# Side-chain swaps in a nanobody directed at a DUF721 domain-containing protein

The surface that the nanobody covers is a largely helical face of a DUF721 domain-containing protein from Desulfobacterales, where nonpolar side chains lie among polar and charged ones. All complexes described here are computed models, and every binding outcome is a prediction drawn from them, not a measurement.

Target sequence: MDHIKSIVQDVLKKYSAANKSDIFEICNIWESVVGKTIAQDSRPWKLKGNALEVRVSNASWTQQLTFLKADIIQKLNDRIGEKSIENIRFSVGHIPESS

Starting nanobody: QVQLVESGGGLVQAGGSLRLSCAVSGRISSINVVGWFRQAPGKEREFVAGITWTGGSTYVADSAKGRFTISRDNAKNSVYLQMDSLKPEDTALYYCAASLDLLQLLQPRPEGYDYWGQGTQVTVSS

The two are predicted to dock like this:
């Protein structure tokens, strides 16, 4: 039975790596996707179905990031390895300091 | 590292056209924006046009709008600047630059671009 368990676990790991996305993984790659400047004033905080919710520090970020939305979605999905994100919604709010 | 090599500059009469090319190589997965800057003698380096590496968005400076078009060839990892209706005022050393910061498409500053080519001269005679 140990061989079967190992094979099943290997298959599940591959599916998880190829098909899984969650908010923690998106947060980990966020800066590499948008760059340091945007990441200092924005943070993904919730994945609701296929829509990513991103908090920004002020309304001017909403306008600029909405212009770049399609590019951000494409780069996120490329890094995730699947088309799991179809939209981004921005809201103004407190950006937690790094900790 | 990212390397940028410009080509396509030269001498052209006013009203003419040139196509500049920028070949991008190295660790290209980290790039967010490729832009063209230019510097005329005695002037500061100014942004001309930019394109996201995904190719989804472009931004062209007001001085070039309607005359210059930026595009990307994904298969060749190249970015092109098509310059039409050239004027003597367009005479400058043209630089290709790449930024890791996506904001540099919309708020471009030379300091926000991480990698630079050596430049290609464009001279527009009257």
């Amino acid at each position: 039975m140990d061989h079967i368990k190992s094979i099943v676990q290997d298959v599940l790991k591959k599916y998880s790596a190829a098909n899984k996305s969650d908010i923690f993984e998106i947060c980990n790659i966020w800066e590499s996707v948008v760059g340091k400047t945007i990441a200092q004033d924005s943070r993904p905080w919730k994945l609701k179905g296929n829509a990513l919710e991103v908090r920004v520090s002020n309304a001017s970020w909403t306008q600029q990031l909405t212009f770049l939305k399609a590019d951000i979605i494409q780069k996120l999905n490329d890094r995730i390895g699947e088309k799991s994100i179809e939209n981004i919604r921005f809201s103004v709010g407190h950006i937690p300091e790094s900790s | 590292q990212v390397q940028l090599v410009e080509s396509g500059g030269g001498l052209v009469q006013a009203g003419g056209s040139l196509r500049l090319s920028c070949a991008v190589s190295g660790r290209i997965s980290s790039i967010n924006v490729v832009g063209w800057f230019r510097q005329a003698p005695g002037k500061e380096r100014e942004f001309v046009a930019g394109i996201t590496w995904t190719g989804g968005s472009t931004y062209v400076a007001d001085s070039a709008k309607g005359r210059f078009t930026i595009s990307r060839d994904n298969a060749k990892n190249s970015v092109y600047l098509q310059m039409d209706s050239l004027k003597p005022e367009d005479t400058a050393l043209y630089y290709c630059a790449a930024s890791l910061d996506l904001l540099q498409l919309l708020q471009p500053r030379p300091e926000g671009y991480d990698y630079w080519g050596q430049g290609t001269q464009v001279t527009v005679s009257s």

Residues are numbered sequentially along each chain, not by an antibody scheme, and all swaps are in the binder. At the outset, CDR1 meets target V33 and K75, and CDR2 gathers around target D71. CDR3 lies across target V34, T37, I38, W61, Q64, F67, L68 and I72. Each round modifies the running best, initially the starting nanobody, and is compared with it.

Round 1. S57T leaves predicted binding about the same. Binder S57, in CDR2, hydrogen-bonds to target D71. Threonine keeps the hydroxyl and the bond, and its extra methyl group allows packing against target F67. The added contact brings no evident benefit, and the starting nanobody remains the running best.

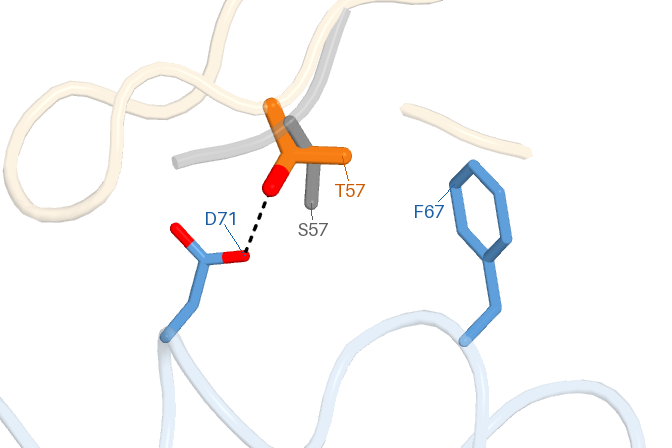
S57T beside target F67 and D71, with the old side chain in gray, the new one in orange and target residues in blue. These views use one predicted model apiece and draw its polar contacts as dashes; the text follows the consensus of the predictions, so the two can differ.

Round 2. S29G/L102F gives a better predicted binder. Position 29, in CDR1, only grazes target K75 as either serine or glycine. In CDR3, L102 forms a main-chain hydrogen bond with target V34 and nestles against V34, L68 and I72. Phenylalanine preserves these contacts and extends to target D71 and K75. Elsewhere, binder N32 gains packing on target K75, while binder D101 settles against target G35 and bonds to the backbone of T37. Broader coverage may explain the gain, although neither swap can be credited alone. Both are carried forward.

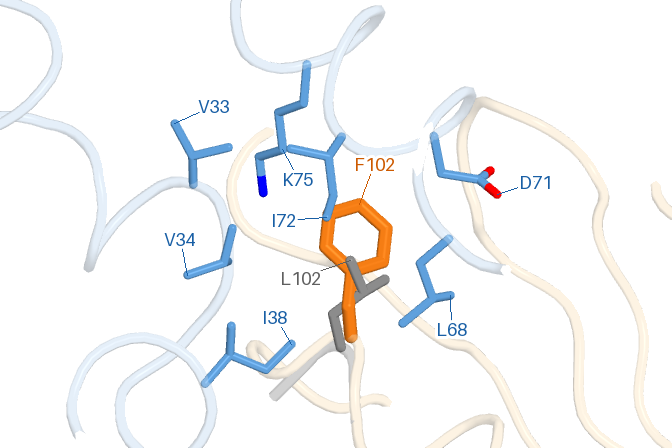
L102F among target V34, I38, L68, D71, I72 and K75.

Round 3. T54L/L106F is predicted to impair binding severely. In the running best, T54 of CDR2 makes only glancing contact with target D71 and Q74, whereas L106 of CDR3 packs against target Q64, F67 and L68. The variant cannot be placed reliably on the target, so its contacts are unknown. A rigid ring may fit poorly where L106 sat, but the larger side chain at 54 could also be responsible.

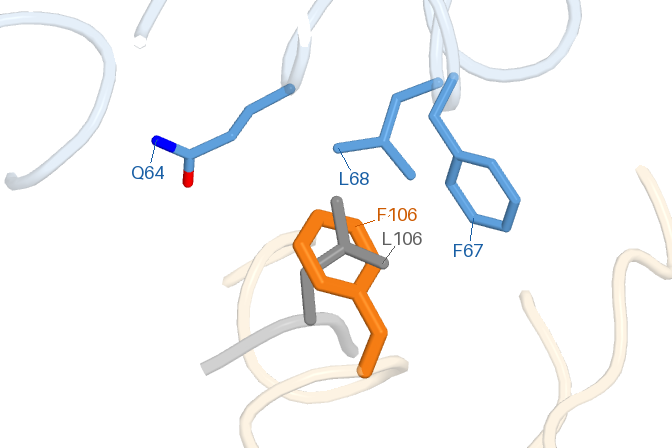
L106F with target Q64, F67 and L68.

Round 4. With S57G/L100F, predicted binding is much weaker. Glycine has no hydroxyl, and the hydrogen bond from position 57 to target D71 disappears. Position 100, in CDR3, merely brushes target V34 and G35 before and after the swap. Binder L105 gains packing on target F67, but binder D101 loses its contacts with target G35 and the T37 backbone, and binder F102 no longer packs on target K75. The missing bond to D71 is a plausible cause, though the bulkier residue at 100 may also disturb CDR3.

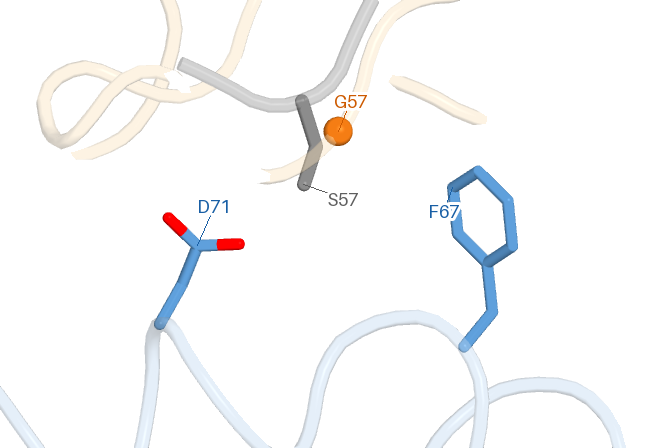
S57G next to target F67 and D71.

Round 5. N32L/F102L is predicted to stabilize the complex. Binder N32, in CDR1, hydrogen-bonds to the backbone of target V33 and to K75, on which it also packs. Leucine trades these interactions for nonpolar packing against target V33 and V34. Position 102 reverts to leucine, giving up target D71 and K75 but holding its other contacts. Binder T54 gains packing on target K75, while binder D101 loses the extra contacts it acquired in round 2. Covering the target's valines may be worth more than exposed hydrogen bonds, which compete with water, but the swaps are not tested separately. The running best is now S29G/N32L.

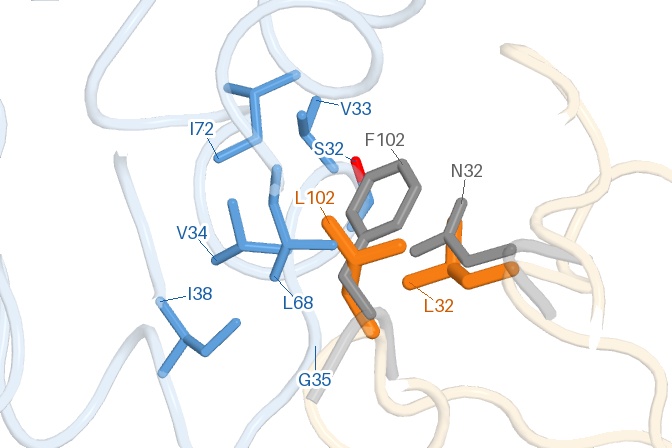
N32L and F102L near target V33, V34, I38, L68 and I72.

Round 6. L102I/L106P yields a far poorer predicted binder. These CDR3 leucines together span the nonpolar patch from target V34 and I72 to L68 and F67, and the variant has no dependable modeled position. Isoleucine branches closer to the backbone than leucine, while proline shortens the side chain's reach and constrains the loop. Either change could spoil the fit.

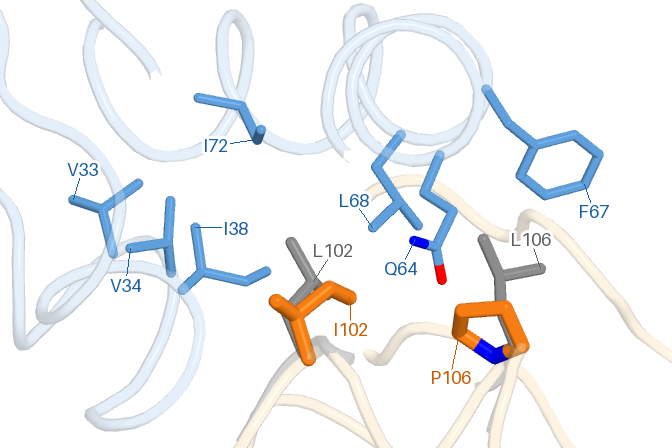
L102I and L106P, laid onto the earlier design's pose, with target V34, Q64, F67, L68 and I72.

Round 7. L103E is predicted to be very harmful. Binder L103, in CDR3, rests against target T37, I38 and W61, and with glutamate the model finds no convincing arrangement of the complex. Since this is the only swap, the loss traces to position 103. The likely reason is that a carboxylate must shed water to lie against isoleucine and tryptophan, which offer no compensating charge.

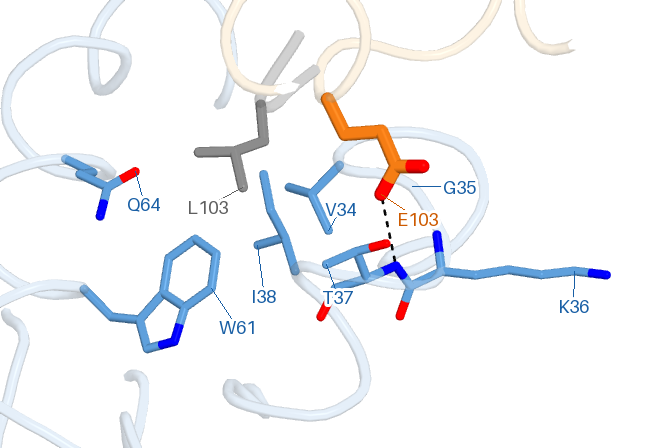
L103E facing target T37, I38 and W61.

Round 8. S57R/Q107L strongly destabilizes the predicted complex. Arginine might seem a natural partner for target D71, yet R57 instead packs on target F67 and bonds to its backbone, and the serine's bond to D71 is lost. In CDR3, Q107 hydrogen-bonds to target Q64, which the nonpolar L107 scarcely reaches. Each swap thus removes a polar pairing, and their shares of the loss cannot be separated.

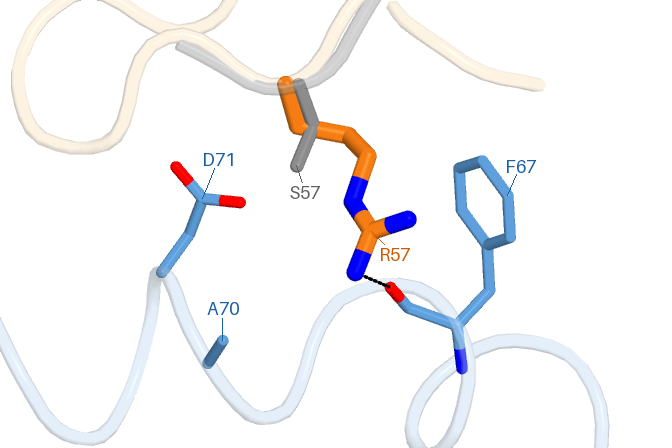
S57R with target F67, A70 and D71.

Round 9. Predicted binding falls sharply with L32I/L105P. Binder L32 packs on target V33 and V34, while L105, in CDR3, has only marginal contact with target F67 and L68. The variant's placement is too uncertain to read contacts from. Isoleucine may meet the valines less well, or proline may distort the loop just before binder L106, since a residue with little direct contact can still position its neighbors.

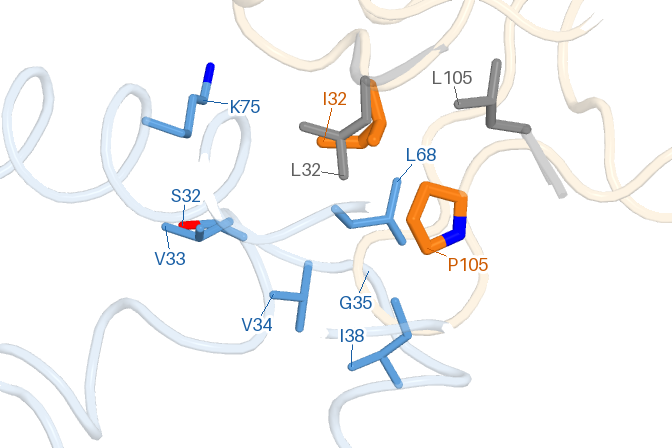
L32I and L105P, laid onto the earlier design's pose, near target V33, V34 and L68.

Round 10. L32F/G55P is a much poorer predicted binder. Phenylalanine puts a larger, flat side chain where binder L32 meets target V33 and V34. Binder G55, in CDR2, bonds to target D71 through its backbone, and proline both lacks the amide hydrogen and forbids many conformations open to glycine. That offers a ready explanation, but no reliable complex emerges and the ring at 32 may contribute.

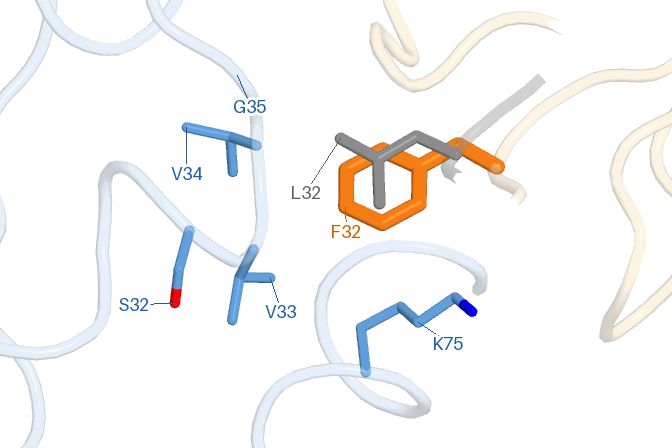
L32F near target V33, V34 and K75.

Round 11. T54Y/L102Y is predicted to weaken binding greatly. Binder T54 now packs on target Q74 and K75 and makes a backbone hydrogen bond to Q74, while binder L102 lies against target V34, L68 and I72. The variant has no well-defined docking position. Phenylalanine was accommodated at 102 in round 2, so a ring alone is unlikely to be the problem there. The tyrosine hydroxyl may be unwelcome among nonpolar side chains, or Y54 may be too large.

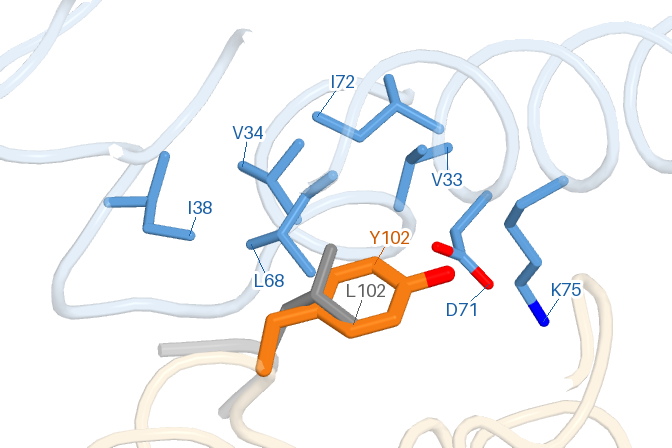
L102Y among target V34, I38, L68, D71, I72 and K75.

Round 12. D101Y alone markedly impairs predicted binding. Binder D101 hydrogen-bonds to target T37, just past the G35 loop at the start of a helix. With tyrosine, the nanobody is no longer placed with any certainty. A short carboxylate is well suited to accepting hydrogen bonds at a helix's amino end, and a long aromatic side chain probably cannot reproduce that geometry.

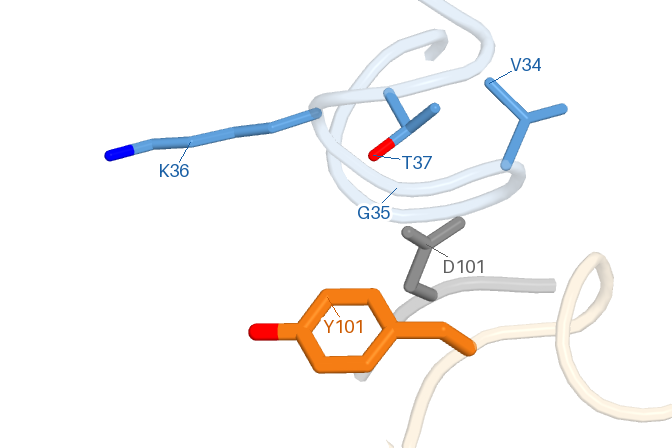
D101Y beside target G35, K36 and T37.

Round 13. T54I/S57T is predicted to be harmless, though not helpful. Binder I54 still packs on target Q74, but lacks the threonine's backbone bond to Q74 and its packing on K75. As in round 1, binder T57 keeps the bond to target D71 and adds contact with F67. Given that S57T alone was neutral, position 54 appears not to need its hydroxyl. The running best stays S29G/N32L.

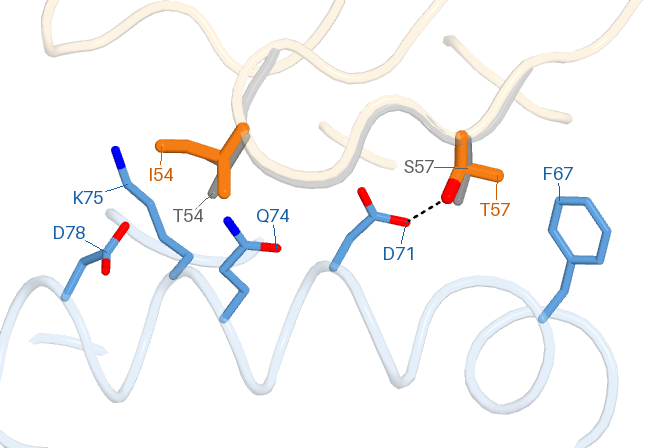
T54I and S57T with target F67, D71, Q74 and K75.

Round 14. D101I/L106K is predicted to destabilize the complex severely, and no trustworthy binding geometry results. Isoleucine cannot make the side-chain hydrogen bond that binder D101 forms with target T37. Lysine brings a charge to the place where binder L106 covers target Q64, F67 and L68. Both are plausible mismatches, and either might suffice.

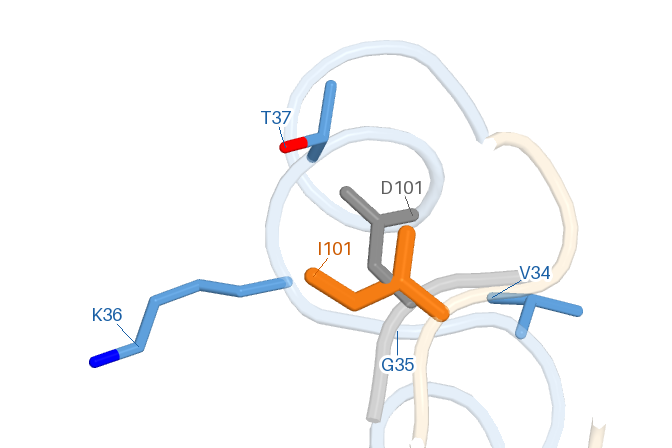
D101I beside target G35, K36 and T37.

Round 15. With L103I, predicted binding is stronger. Isoleucine packs on the same target residues as leucine, namely T37, I38 and W61. The clearest difference is next door, where binder D101 gains packing on target G35 and T37 and a hydrogen bond to the T37 backbone. Branching nearer the main chain may seat this part of CDR3 more closely while keeping the nonpolar character lost in round 7. The swap is kept, making the running best S29G/N32L/L103I.

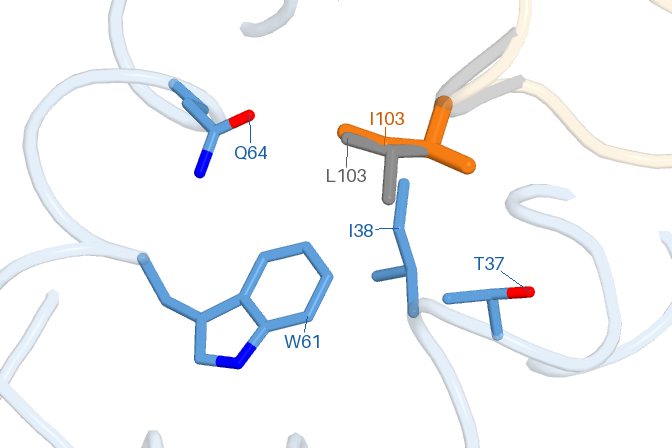
L103I against target T37, I38, W61 and Q64.

Round 16. L102P is predicted to be highly damaging. Binder L102 by now packs on target I38 as well as V34, L68 and I72, and retains its main-chain bond with V34. The proline variant finds no credible position on the target. Proline cannot donate a backbone hydrogen bond and has much less reach, so it probably undermines both the backbone pairing and the packing that leucine and phenylalanine provide.

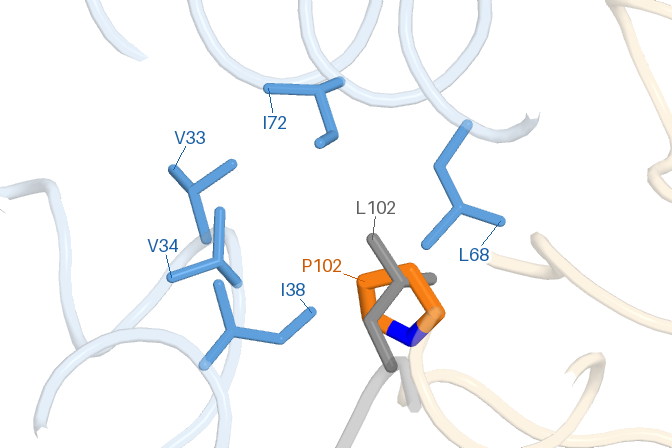
L102P with target V33, V34, I38, L68 and I72.

Round 17. S57W makes a far poorer predicted binder. Tryptophan packs on target F67 and L68 but gives up the bond to D71. The rest of CDR2 also changes its contacts: binder T54 gains a bond to target D71 but loses its backbone bond to Q74, and binder G55 loses its backbone bond to D71. The added nonpolar contact apparently does not repay this disruption. Of the residues tried at 57, only the small hydroxyl-bearing ones maintain predicted binding.

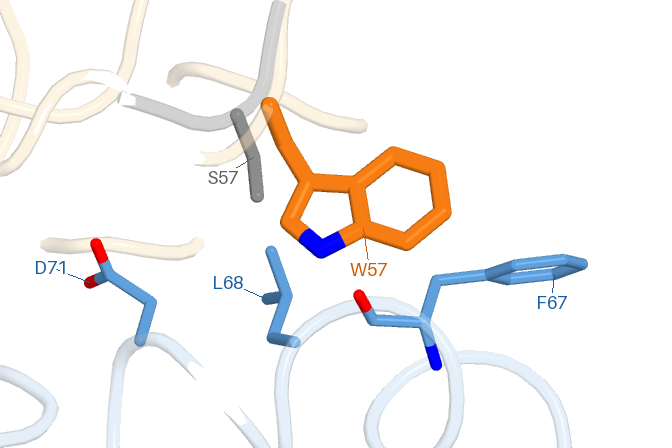
S57W near target F67, L68 and D71.

The best design overall is S29G/N32L/L103I, from round 15. It is a far better predicted binder than the starting nanobody, and its interface is modeled with confidence. In this complex, binder G29 also makes a backbone hydrogen bond to target K75.

Final nanobody: QVQLVESGGGLVQAGGSLRLSCAVSGRIGSILVVGWFRQAPGKEREFVAGITWTGGSTYVADSAKGRFTISRDNAKNSVYLQMDSLKPEDTALYYCAASLDLIQLLQPRPEGYDYWGQGTQVTVSS

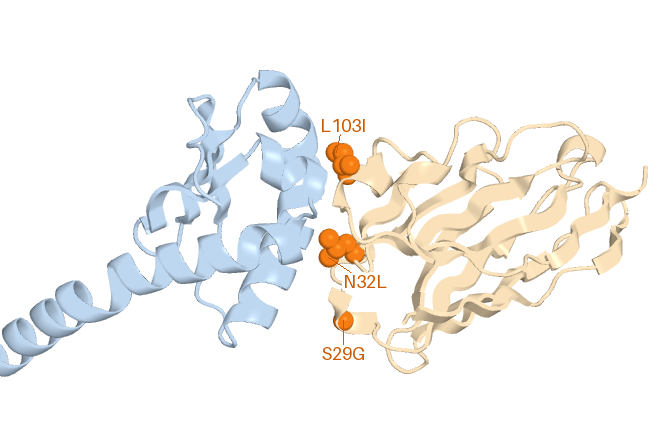
The whole final complex, with the target in pale blue, the binder in pale orange and side chains that differ from the start as orange spheres.

For this target, the predictions favor a nonpolar center supplied mainly by CDR3. Binder position 102 suits leucine, or phenylalanine, packed against target V34, L68 and I72 with its backbone paired to V34. Position 103 prefers isoleucine to leucine against target T37, I38 and W61. Leucine at 106 covers target F67 and L68, and leucine at 32 covers target V33 and V34, although the evidence at both positions comes only from paired swaps.

Around this center, the predictions favor compact polar partners. These are aspartate at binder 101 for target T37, and serine or threonine at 57 for target D71, supported by binder T52 and the G55 backbone. Binder Q107 pairs with target Q64, though it is never changed alone, and position 54 accepts threonine or isoleucine.

The single swaps argue against a negative charge at 103, proline at 102, and large aromatics at 57 or 101. The paired swaps suggest, less firmly, avoiding proline elsewhere in the contact loops and charge at 106. Extra bulk is especially disfavored in these models when it costs a hydrogen bond to target D71 or T37.